Designing a nanobody against a PTS EIIB domain

The surface covered by this nanobody combines an acidic stretch of helix, a neighbouring loop and the largely hydrophobic end of the target chain. The target is a PTS EIIB type-3 domain-containing protein from Entomoplasmatales, and the sequence may represent just one domain of it. All structures and outcomes here are computed predictions, not measurements.

Target sequence: MKEIKGLILCSGGYSSSIISNRLNELGEEYNLKFEEGGYGNDNISALGDKYDLILFAPHLSMYFDEYEDVLLEKNVPLIQIESREYVSSNVEILFNRILEVLSL

Starting nanobody: QVQLQESGGGLVQPGGSLRLSCAASGSISSINAMGWYRQTPGNQRELVATISSFGAIKYADSLKGRFTISRENAENTVYLQMNSLKPEDTAIYYCKYGRYVRGGSSEDYWGQGTQVTVSS

Here is the predicted structure of the unmutated complex.
């Protein structure tokens, strides 16, 4: 299978490393890899060129529509992570949504 | 809009083979899945097989490896090779194309259906 690159955008750093590690474990079967990034560090269009999927941490919801408009033109899905999914015990709920979006 | 052109159905004897094809055209997304569903009268459409643009394949648990799905990404065409056909495989076979849309939803397009009849 082709390698699939995902990006988790969070505010102010890498506090989500537990979630990204768990998603990377679940994604091994699909050759699906996740990186973490800070919101605002890169141009939206450049992110769409580099990644196949982008996820917003729960606190970034106010920027969702702007990013989605740009990313849809590049055919890159944007997923808003829900607060209940942003914990280790519920990450499989998020992962199943990711699989559905990517048609995996 | 996406248009689906199906071909390859027909009448075949038990034990025979058919190859279905489906070509998608129009507003094609790079992230998508294509596949085949089948339907008998009075029943819901059931999954036969899907293949994603990333190459991930799923088959219905009940099909026991008689069917093979494949895909030509350059032409957005999916194929279903059906071997060792049985009367129980008689159905209308529908091509499906699915893509991501705004808000994380999938938008699905369906072909017109092609009849497969397995009868002596």
């Amino acid at each position: 299978m082709k390698e699939i690159k995902g990006l988790i955008l969070c505010s102010g750093g890498y506090s989500s490393s537990i979630i990204s590690n768990r998603l990377n474990e679940l994604g091994e079967e699909y050759n699906l890899k996740f990186e973490e990034g800070g919101y605002g560090n890169d141009n939206i269009s450049a992110l769409g060129d580099k990644y196949d999927l982008i996820l917003f941490a729960p606190h970034l919801s106010m920027y969702f529509d702007e990013y989605e408009d740009v990313l849809l033109e590049k055919n890159v899905p944007l997923i808003q992570i829900e607060s209940r999914e942003y914990v280790s015990s519920n990450v499989e709920i998020l992962f199943n949504r990711i699989l559905e979006v990517l048609s995996l | 809009q996406v248009q689906l052109q199906e071909s390859g159905g027909g009448l075949v004897q038990p034990g025979g083979s058919l190859r279905l094809s489906c070509a998608a055209s129009g507003s094609i997304s790079s992230i998508n899945a294509m596949g085949w569903y089948r339907q008998t009268p009075g029943n819901q459409r059931e999954l036969v097989a899907t293949i994603s643009s990333f190459g991930a394949i799923k088959y219905a648990d009940s099909l026991k490896g008689r069917f093979t799905i494949s895909r030509e990404n350059a032409e957005n065409t999916v194929y279903l090779q059906m071997n060792s056909l049985k009367p129980e495989d008689t159905a209308i076979y529908y091509c499906k194309y699915g893509r991501y849309v705004r808000g994380g939803s999938s938008e699905d397009y369906w072909g017109q259906g092609t009849q497969v009849t397995v009868s002596s």

Numbering runs sequentially along each chain rather than following an antibody scheme. At the start, the binder's CDR1 loop lies against target Asn75, Pro77 and Leu102. CDR2 covers target Ile4, Asp52 and the last residues of the chain, while CDR3 reaches from target Val101 to Glu68, Asp69 and Leu72 on the acidic helix. Each trial makes substitutions in the binder and is compared with the template, the best design so far.

Trial 1. Changing glycine 55 to arginine in CDR2 reduces predicted binding. The glycine only grazes target Met1, and the arginine variant cannot be placed reliably on the target. The loop may need glycine's flexibility, but the contacts do not explain the loss. The starting design remains the template.

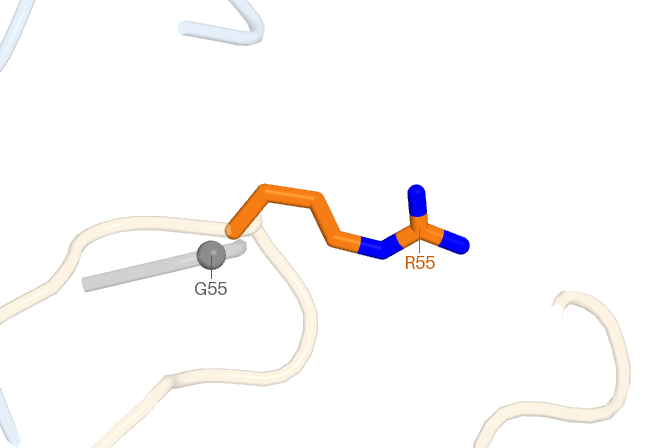
Glycine 55 to arginine, with the old residue gray and the new one orange; target residues, blue in the close-ups, are too distant to appear here. Only one of the repeated predictions is pictured each time, with dashes for its possible hydrogen bonds; some don't hold up in repeat predictions, and the text doesn't count them.

Trial 2. With alanine 33 to lysine, alanine 56 to serine and arginine 102 to methionine, the binder is predicted to bind more weakly. Both alanines have only marginal contacts, whereas Arg102 rests against target Leu72 and forms salt bridges with Glu68 and Asp69. Losing that positive charge is a plausible cause, though the variant's placement is uncertain and the three substitutions cannot be separated. None is kept.

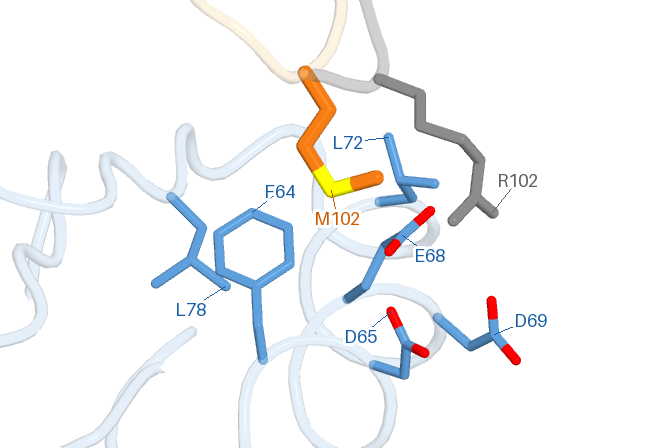
Arginine 102 to methionine, with target residues including Glu68, Asp69 and Leu72.

Trial 3. Tyrosine 100 to tryptophan, glycine 104 to lysine and serine 106 to threonine, all in CDR3, together outperform the template in silico. Tyr100 touches target Pro77 and Val101, and the larger tryptophan adds Leu72, Asn75 and Val76. That broader coverage may account for the gain, although it is not isolated. Lys104 comes close to the like charge of target Arg97, and Thr106 just brushes Glu100. All three enter the template.

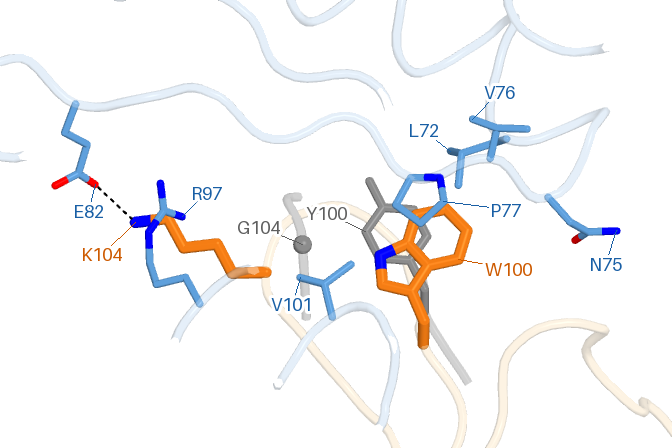
Tyrosine 100 to tryptophan and glycine 104 to lysine, with target residues including Leu72, Asn75, Pro77, Arg97 and Val101.

Trial 4. Predicted binding improves with serine 30 to threonine in CDR1 and alanine 56 to isoleucine in CDR2. Thr30 settles against target Asn75, which the serine only skims in this template. Ile56 keeps the alanine's contact with target Met1 and extends to Tyr30 and Leu104. Nearby, binder Phe54 gains contact with target Asp52 but loses Leu104 and a backbone hydrogen bond to Lys2. The added nonpolar bulk seems to outweigh those losses, and both substitutions are carried forward.

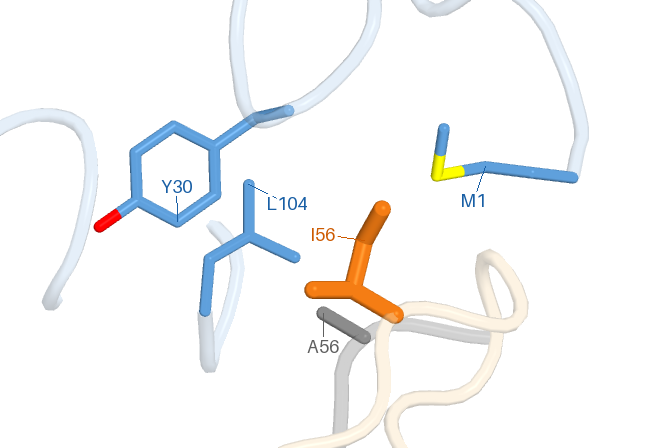
Alanine 56 to isoleucine, with target Met1, Tyr30 and Leu104.

Trial 5. Substituting isoleucine 31 to phenylalanine in CDR1 greatly reduces predicted binding. The isoleucine nestles against target Pro77 and Leu102, while the variant finds no convincing position. A rigid ring may not fit that space with the surrounding loops as they stand. The template is unchanged.

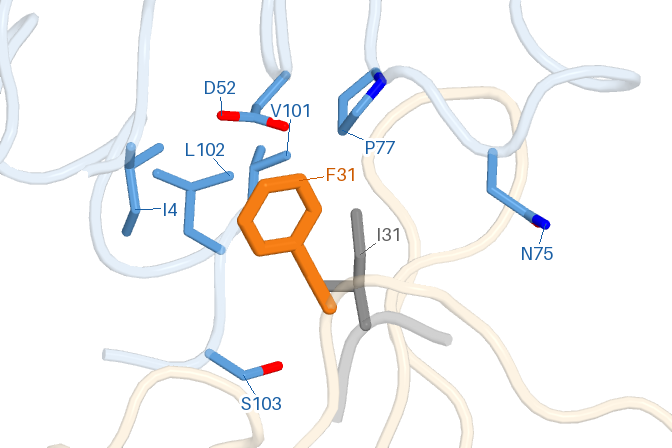
Isoleucine 31 to phenylalanine, with target residues including Asn75, Pro77 and Leu102.

Trial 6. The CDR2 substitution serine 52 to alanine is predicted to bind much more weakly. Ser52 makes only light contact with target Ser103 and Leu104, yet without its hydroxyl the complex is no longer modelled reliably. A polar group may matter here in a way these contacts do not reveal. Serine stays.

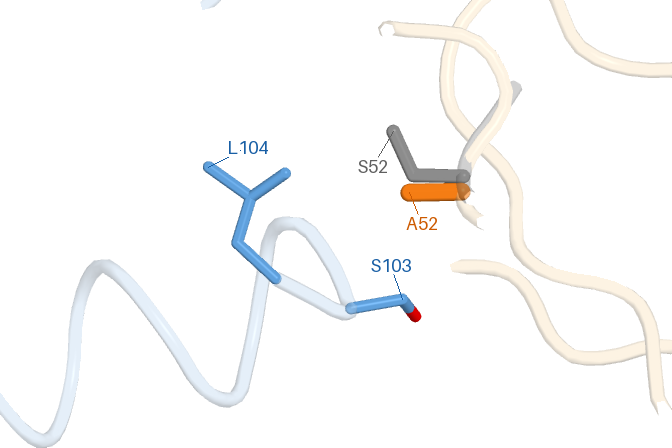
Serine 52 to alanine, with target Ser103 and Leu104.

Trial 7. Glycine 103 to methionine in CDR3 underperforms in silico by a wide margin. The glycine backbone hydrogen-bonds to target Glu68, and the variant has no dependable binding geometry. Such a close backbone approach probably leaves little room for a long side chain. The substitution is dropped.

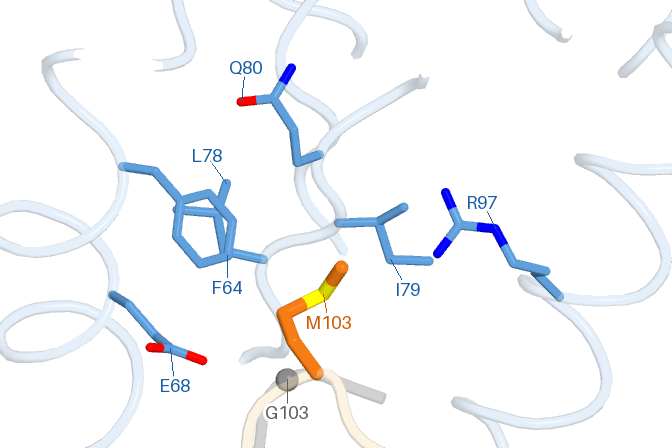
Glycine 103 to methionine, with target residues including Phe64, Glu68 and Leu78.

Trial 8. Combining isoleucine 31 to phenylalanine, serine 53 to tyrosine and lysine 104 to glycine gives a binder predicted to bind more tightly. The nanobody shifts on the target. Position 31 trades its contacts with target Pro77 and Leu102 for a backbone hydrogen bond to Asn75. Tyr53 lies against that same asparagine, where the serine had no lasting contact. Gly104 hydrogen-bonds through its backbone to target Glu68, whereas the lysine only grazed Val101. Elsewhere in the binder, Thr30 moves from target Asn75 to Leu72, and Asn32 gains hydrogen bonds to Ser103 and the Val101 backbone. Binder Ala33 loses target Ser103, and Ile56 loses Tyr30. The shift may explain why the phenylalanine of trial 5 is now accommodated. This design becomes the template.

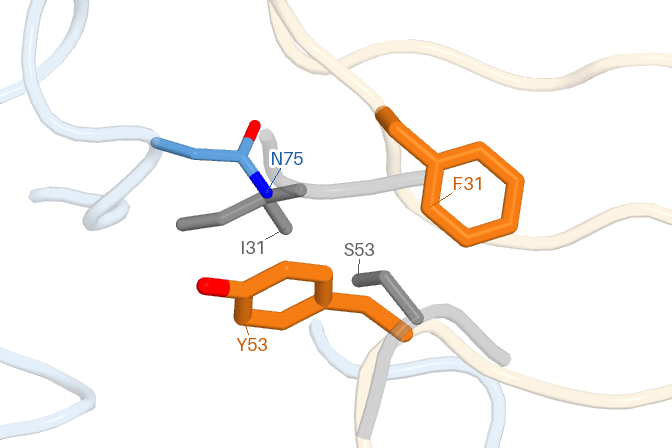
Isoleucine 31 to phenylalanine and serine 53 to tyrosine beside target Asn75, with the old binder laid onto the new pose.

Trial 9. Predicted binding falls sharply with tryptophan 100 to leucine. The tryptophan spans target Asn75, Pro77, Val101 and Leu102 and hydrogen-bonds to the Val101 backbone. Leucine is smaller and has no side-chain donor, so hydrophobicity alone appears insufficient, although the variant's own contacts are uncertain. Trp100 is retained.

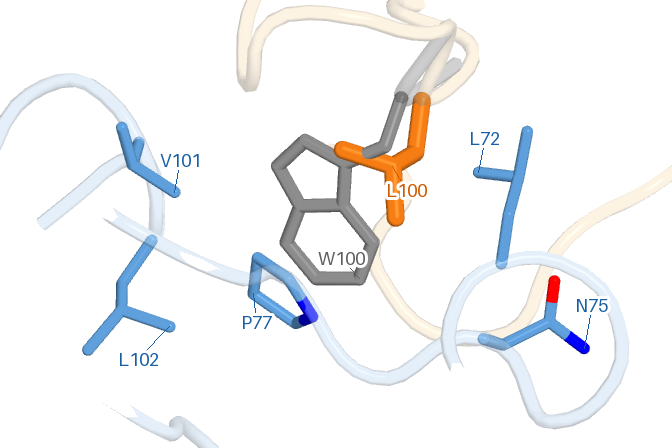
Tryptophan 100 to leucine, with target Leu72, Asn75, Pro77, Val101 and Leu102.

Trial 10. Phenylalanine 31 to isoleucine, tyrosine 53 to serine and tryptophan 100 to tyrosine together underperform heavily in silico. Ile31 returns to target Pro77 and Leu102, and Ser53 leaves Asn75. Tyr100 touches target Pro77 and Val101 and hydrogen-bonds to Glu68, but lacks the tryptophan's bond to Val101. Binder Asn32 loses its hydrogen bonds, while Thr30, Ala33 and Ile56 resume their earlier contacts. The three aromatic residues appear to support the shifted arrangement as a group, and the template keeps them.

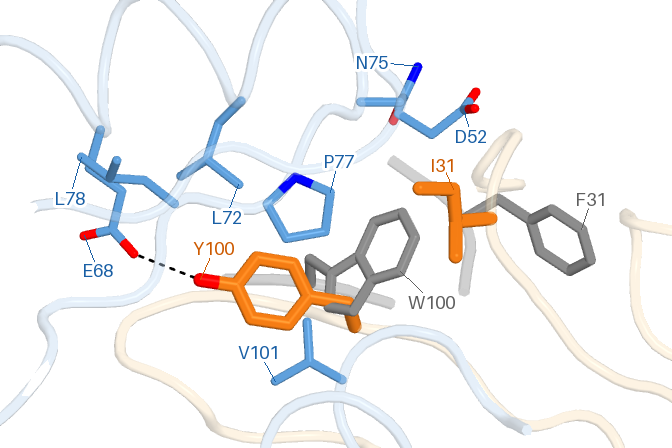
Tryptophan 100 to tyrosine and phenylalanine 31 to isoleucine, with target residues including Glu68, Asn75, Pro77 and Val101.

Trial 11. With lysine 58 to tyrosine in CDR2, the nanobody is predicted to bind far more weakly. The lysine lies along target Leu104, the last residue shown, and hydrogen-bonds to its backbone. The variant's placement is unclear, but a flexible, positively charged side chain plausibly suits this chain end better than a ring. Lysine stays.

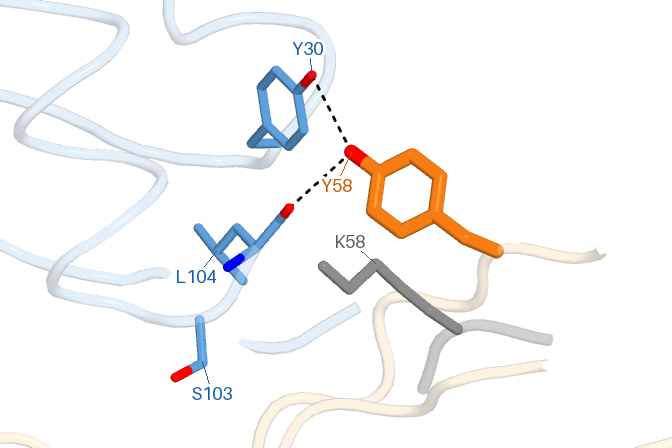
Lysine 58 to tyrosine, with target Tyr30, Ser103 and Leu104.

Trial 12. On its own, phenylalanine 31 to isoleucine reduces predicted binding. Either residue makes the backbone hydrogen bond to target Asn75, but with isoleucine, binder Thr30 loses contact with target Leu72. The ring may therefore help indirectly, by positioning CDR1. Set beside trial 5, this shows that the preferred residue depends on the rest of the binder. Phe31 remains.

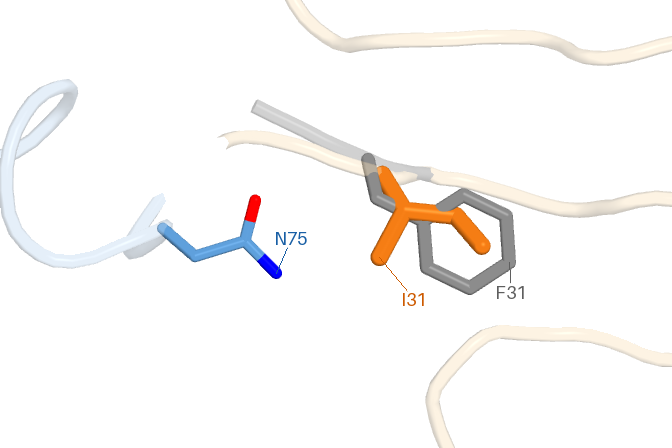
Phenylalanine 31 to isoleucine, with target Asn75.

Trial 13. Three CDR2 substitutions, tyrosine 53 to serine, isoleucine 57 to proline and lysine 58 to tyrosine, greatly reduce predicted binding. They remove side chains that meet target Asn75 and Leu104, and put a backbone-restricting proline at a position without a persistent target contact. No trustworthy arrangement emerges. Tyr58 alone causes a large drop in trial 11, so the other two cannot be judged. All are discarded.

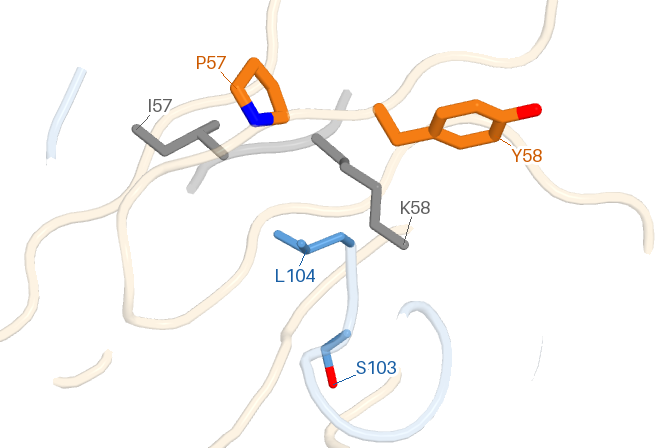
Lysine 58 to tyrosine and isoleucine 57 to proline, with target Ser103 and Leu104.

Trial 14. Threonine 30 to serine underperforms the template in silico. The threonine rests against target Leu72, whereas the serine hydrogen-bonds to the Leu72 backbone and, through its own backbone, to Asn75. Threonine's methyl group against the leucine seems to be worth more than these exposed polar contacts, so Thr30 is kept.

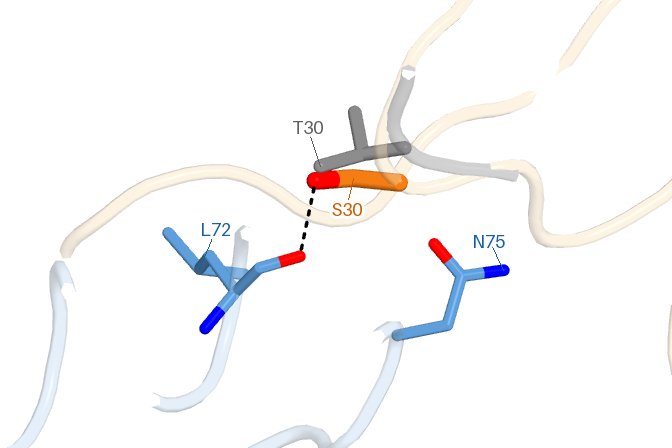
Threonine 30 to serine, with target Leu72 and Asn75.

Trial 15. Predicted binding is much reduced by threonine 30 to serine, phenylalanine 31 to isoleucine and tryptophan 100 to tyrosine. The template residues engage target Leu72, Asn75 and the patch around Pro77, and the variant cannot be positioned with any certainty. The first two substitutions are each unfavorable alone, and the smaller ring at 100 may add to the loss. The template stands.

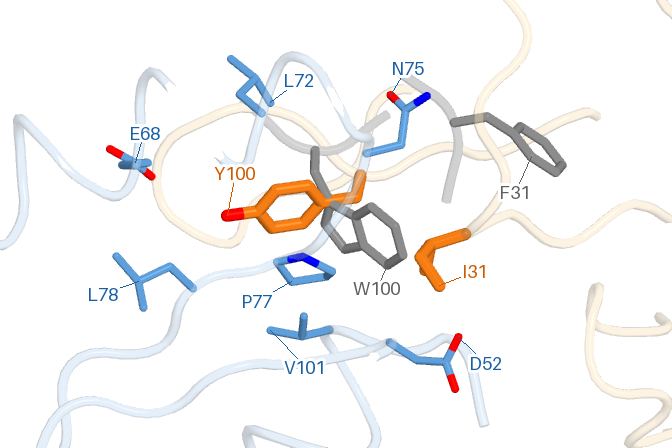
Tryptophan 100 to tyrosine and phenylalanine 31 to isoleucine, with target residues including Leu72, Asn75, Pro77 and Val101.

Trial 16. The substitution serine 52 to asparagine is predicted to bind more tightly. Serine only skims target Leu102, Ser103 and Leu104, but the longer amide reaches the Leu102 backbone and forms a hydrogen bond. Binder Ile56 loses target Met1, evidently an affordable cost. Together with the alanine result, this suggests that the position favors a polar side chain with sufficient reach. Asn52 joins the template.

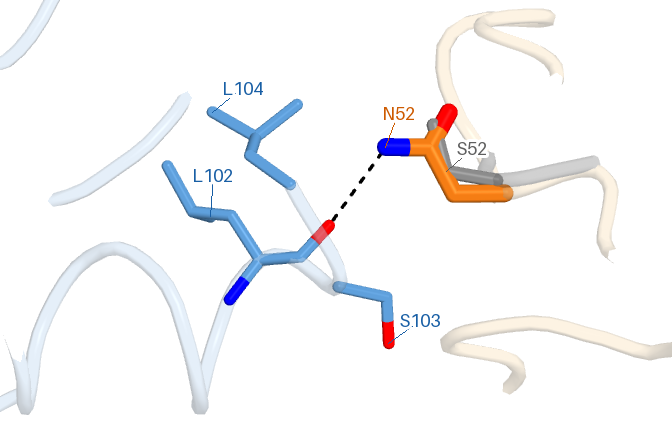
Serine 52 to asparagine, with target Leu102, Ser103 and Leu104.

Trial 17. Alanine 33 to serine and tyrosine 53 to tryptophan leave predicted binding essentially unchanged. Either small residue at 33 just brushes target Ser103, and either ring at 53 lies against Asn75. The larger ring finds no new partner, and the template is retained.

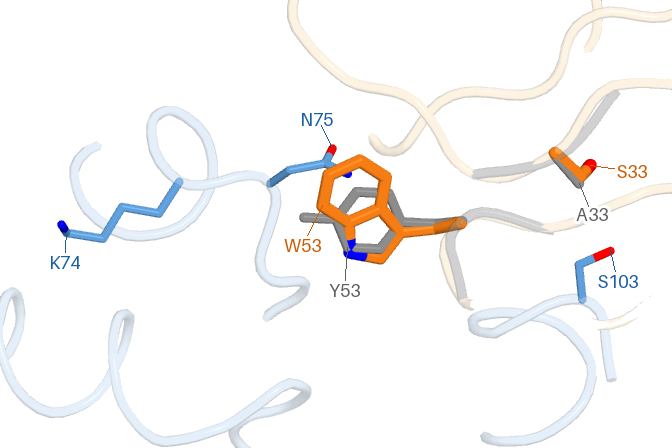
Tyrosine 53 to tryptophan and alanine 33 to serine, with target Lys74, Asn75 and Ser103.

The best design overall comes from trial 16. It differs from the start by Thr30, Phe31, Asn52, Tyr53, Ile56, Trp100 and Thr106. It far outperforms the starting nanobody in silico, although its modelled interface is only moderately certain.

Final nanobody: QVQLQESGGGLVQPGGSLRLSCAASGSISTFNAMGWYRQTPGNQRELVATINYFGIIKYADSLKGRFTISRENAENTVYLQMNSLKPEDTAIYYCKYGRWVRGGSTEDYWGQGTQVTVSS

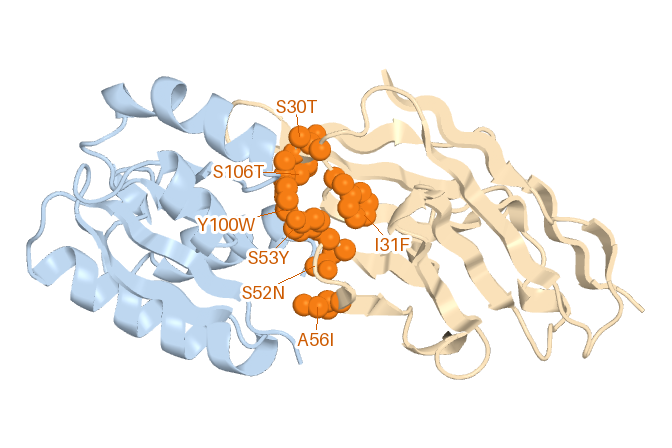
The whole final complex, with the target pale blue, the binder pale orange and side chains that differ from the start as orange spheres.

Against this target, the predictions favor a large aromatic hydrogen-bond donor at binder position 100, where tryptophan covers target Asn75, Pro77, Val101 and Leu102. Around target Leu72 and Asn75, they favor threonine at 30 and aromatic residues at 31 and 53, with Phe31 useful only in the shifted arrangement. The target's chain end suits polar partners at binder Asn32 and Asn52, a flexible lysine at 58 and nonpolar bulk at 56. Binder Phe54, never varied, covers target Ile4, Asp52 and Leu102. At the acidic helix, the modelled interface pairs binder Arg102 with target Asp69 and the Gly103 backbone with Glu68.

The predictions argue against long side chains in place of binder glycines 55 and 103, and against alanine at 52, tyrosine at 58 or leucine at 100. Removing the charge at 102 also looks risky, though it is tested only alongside other substitutions.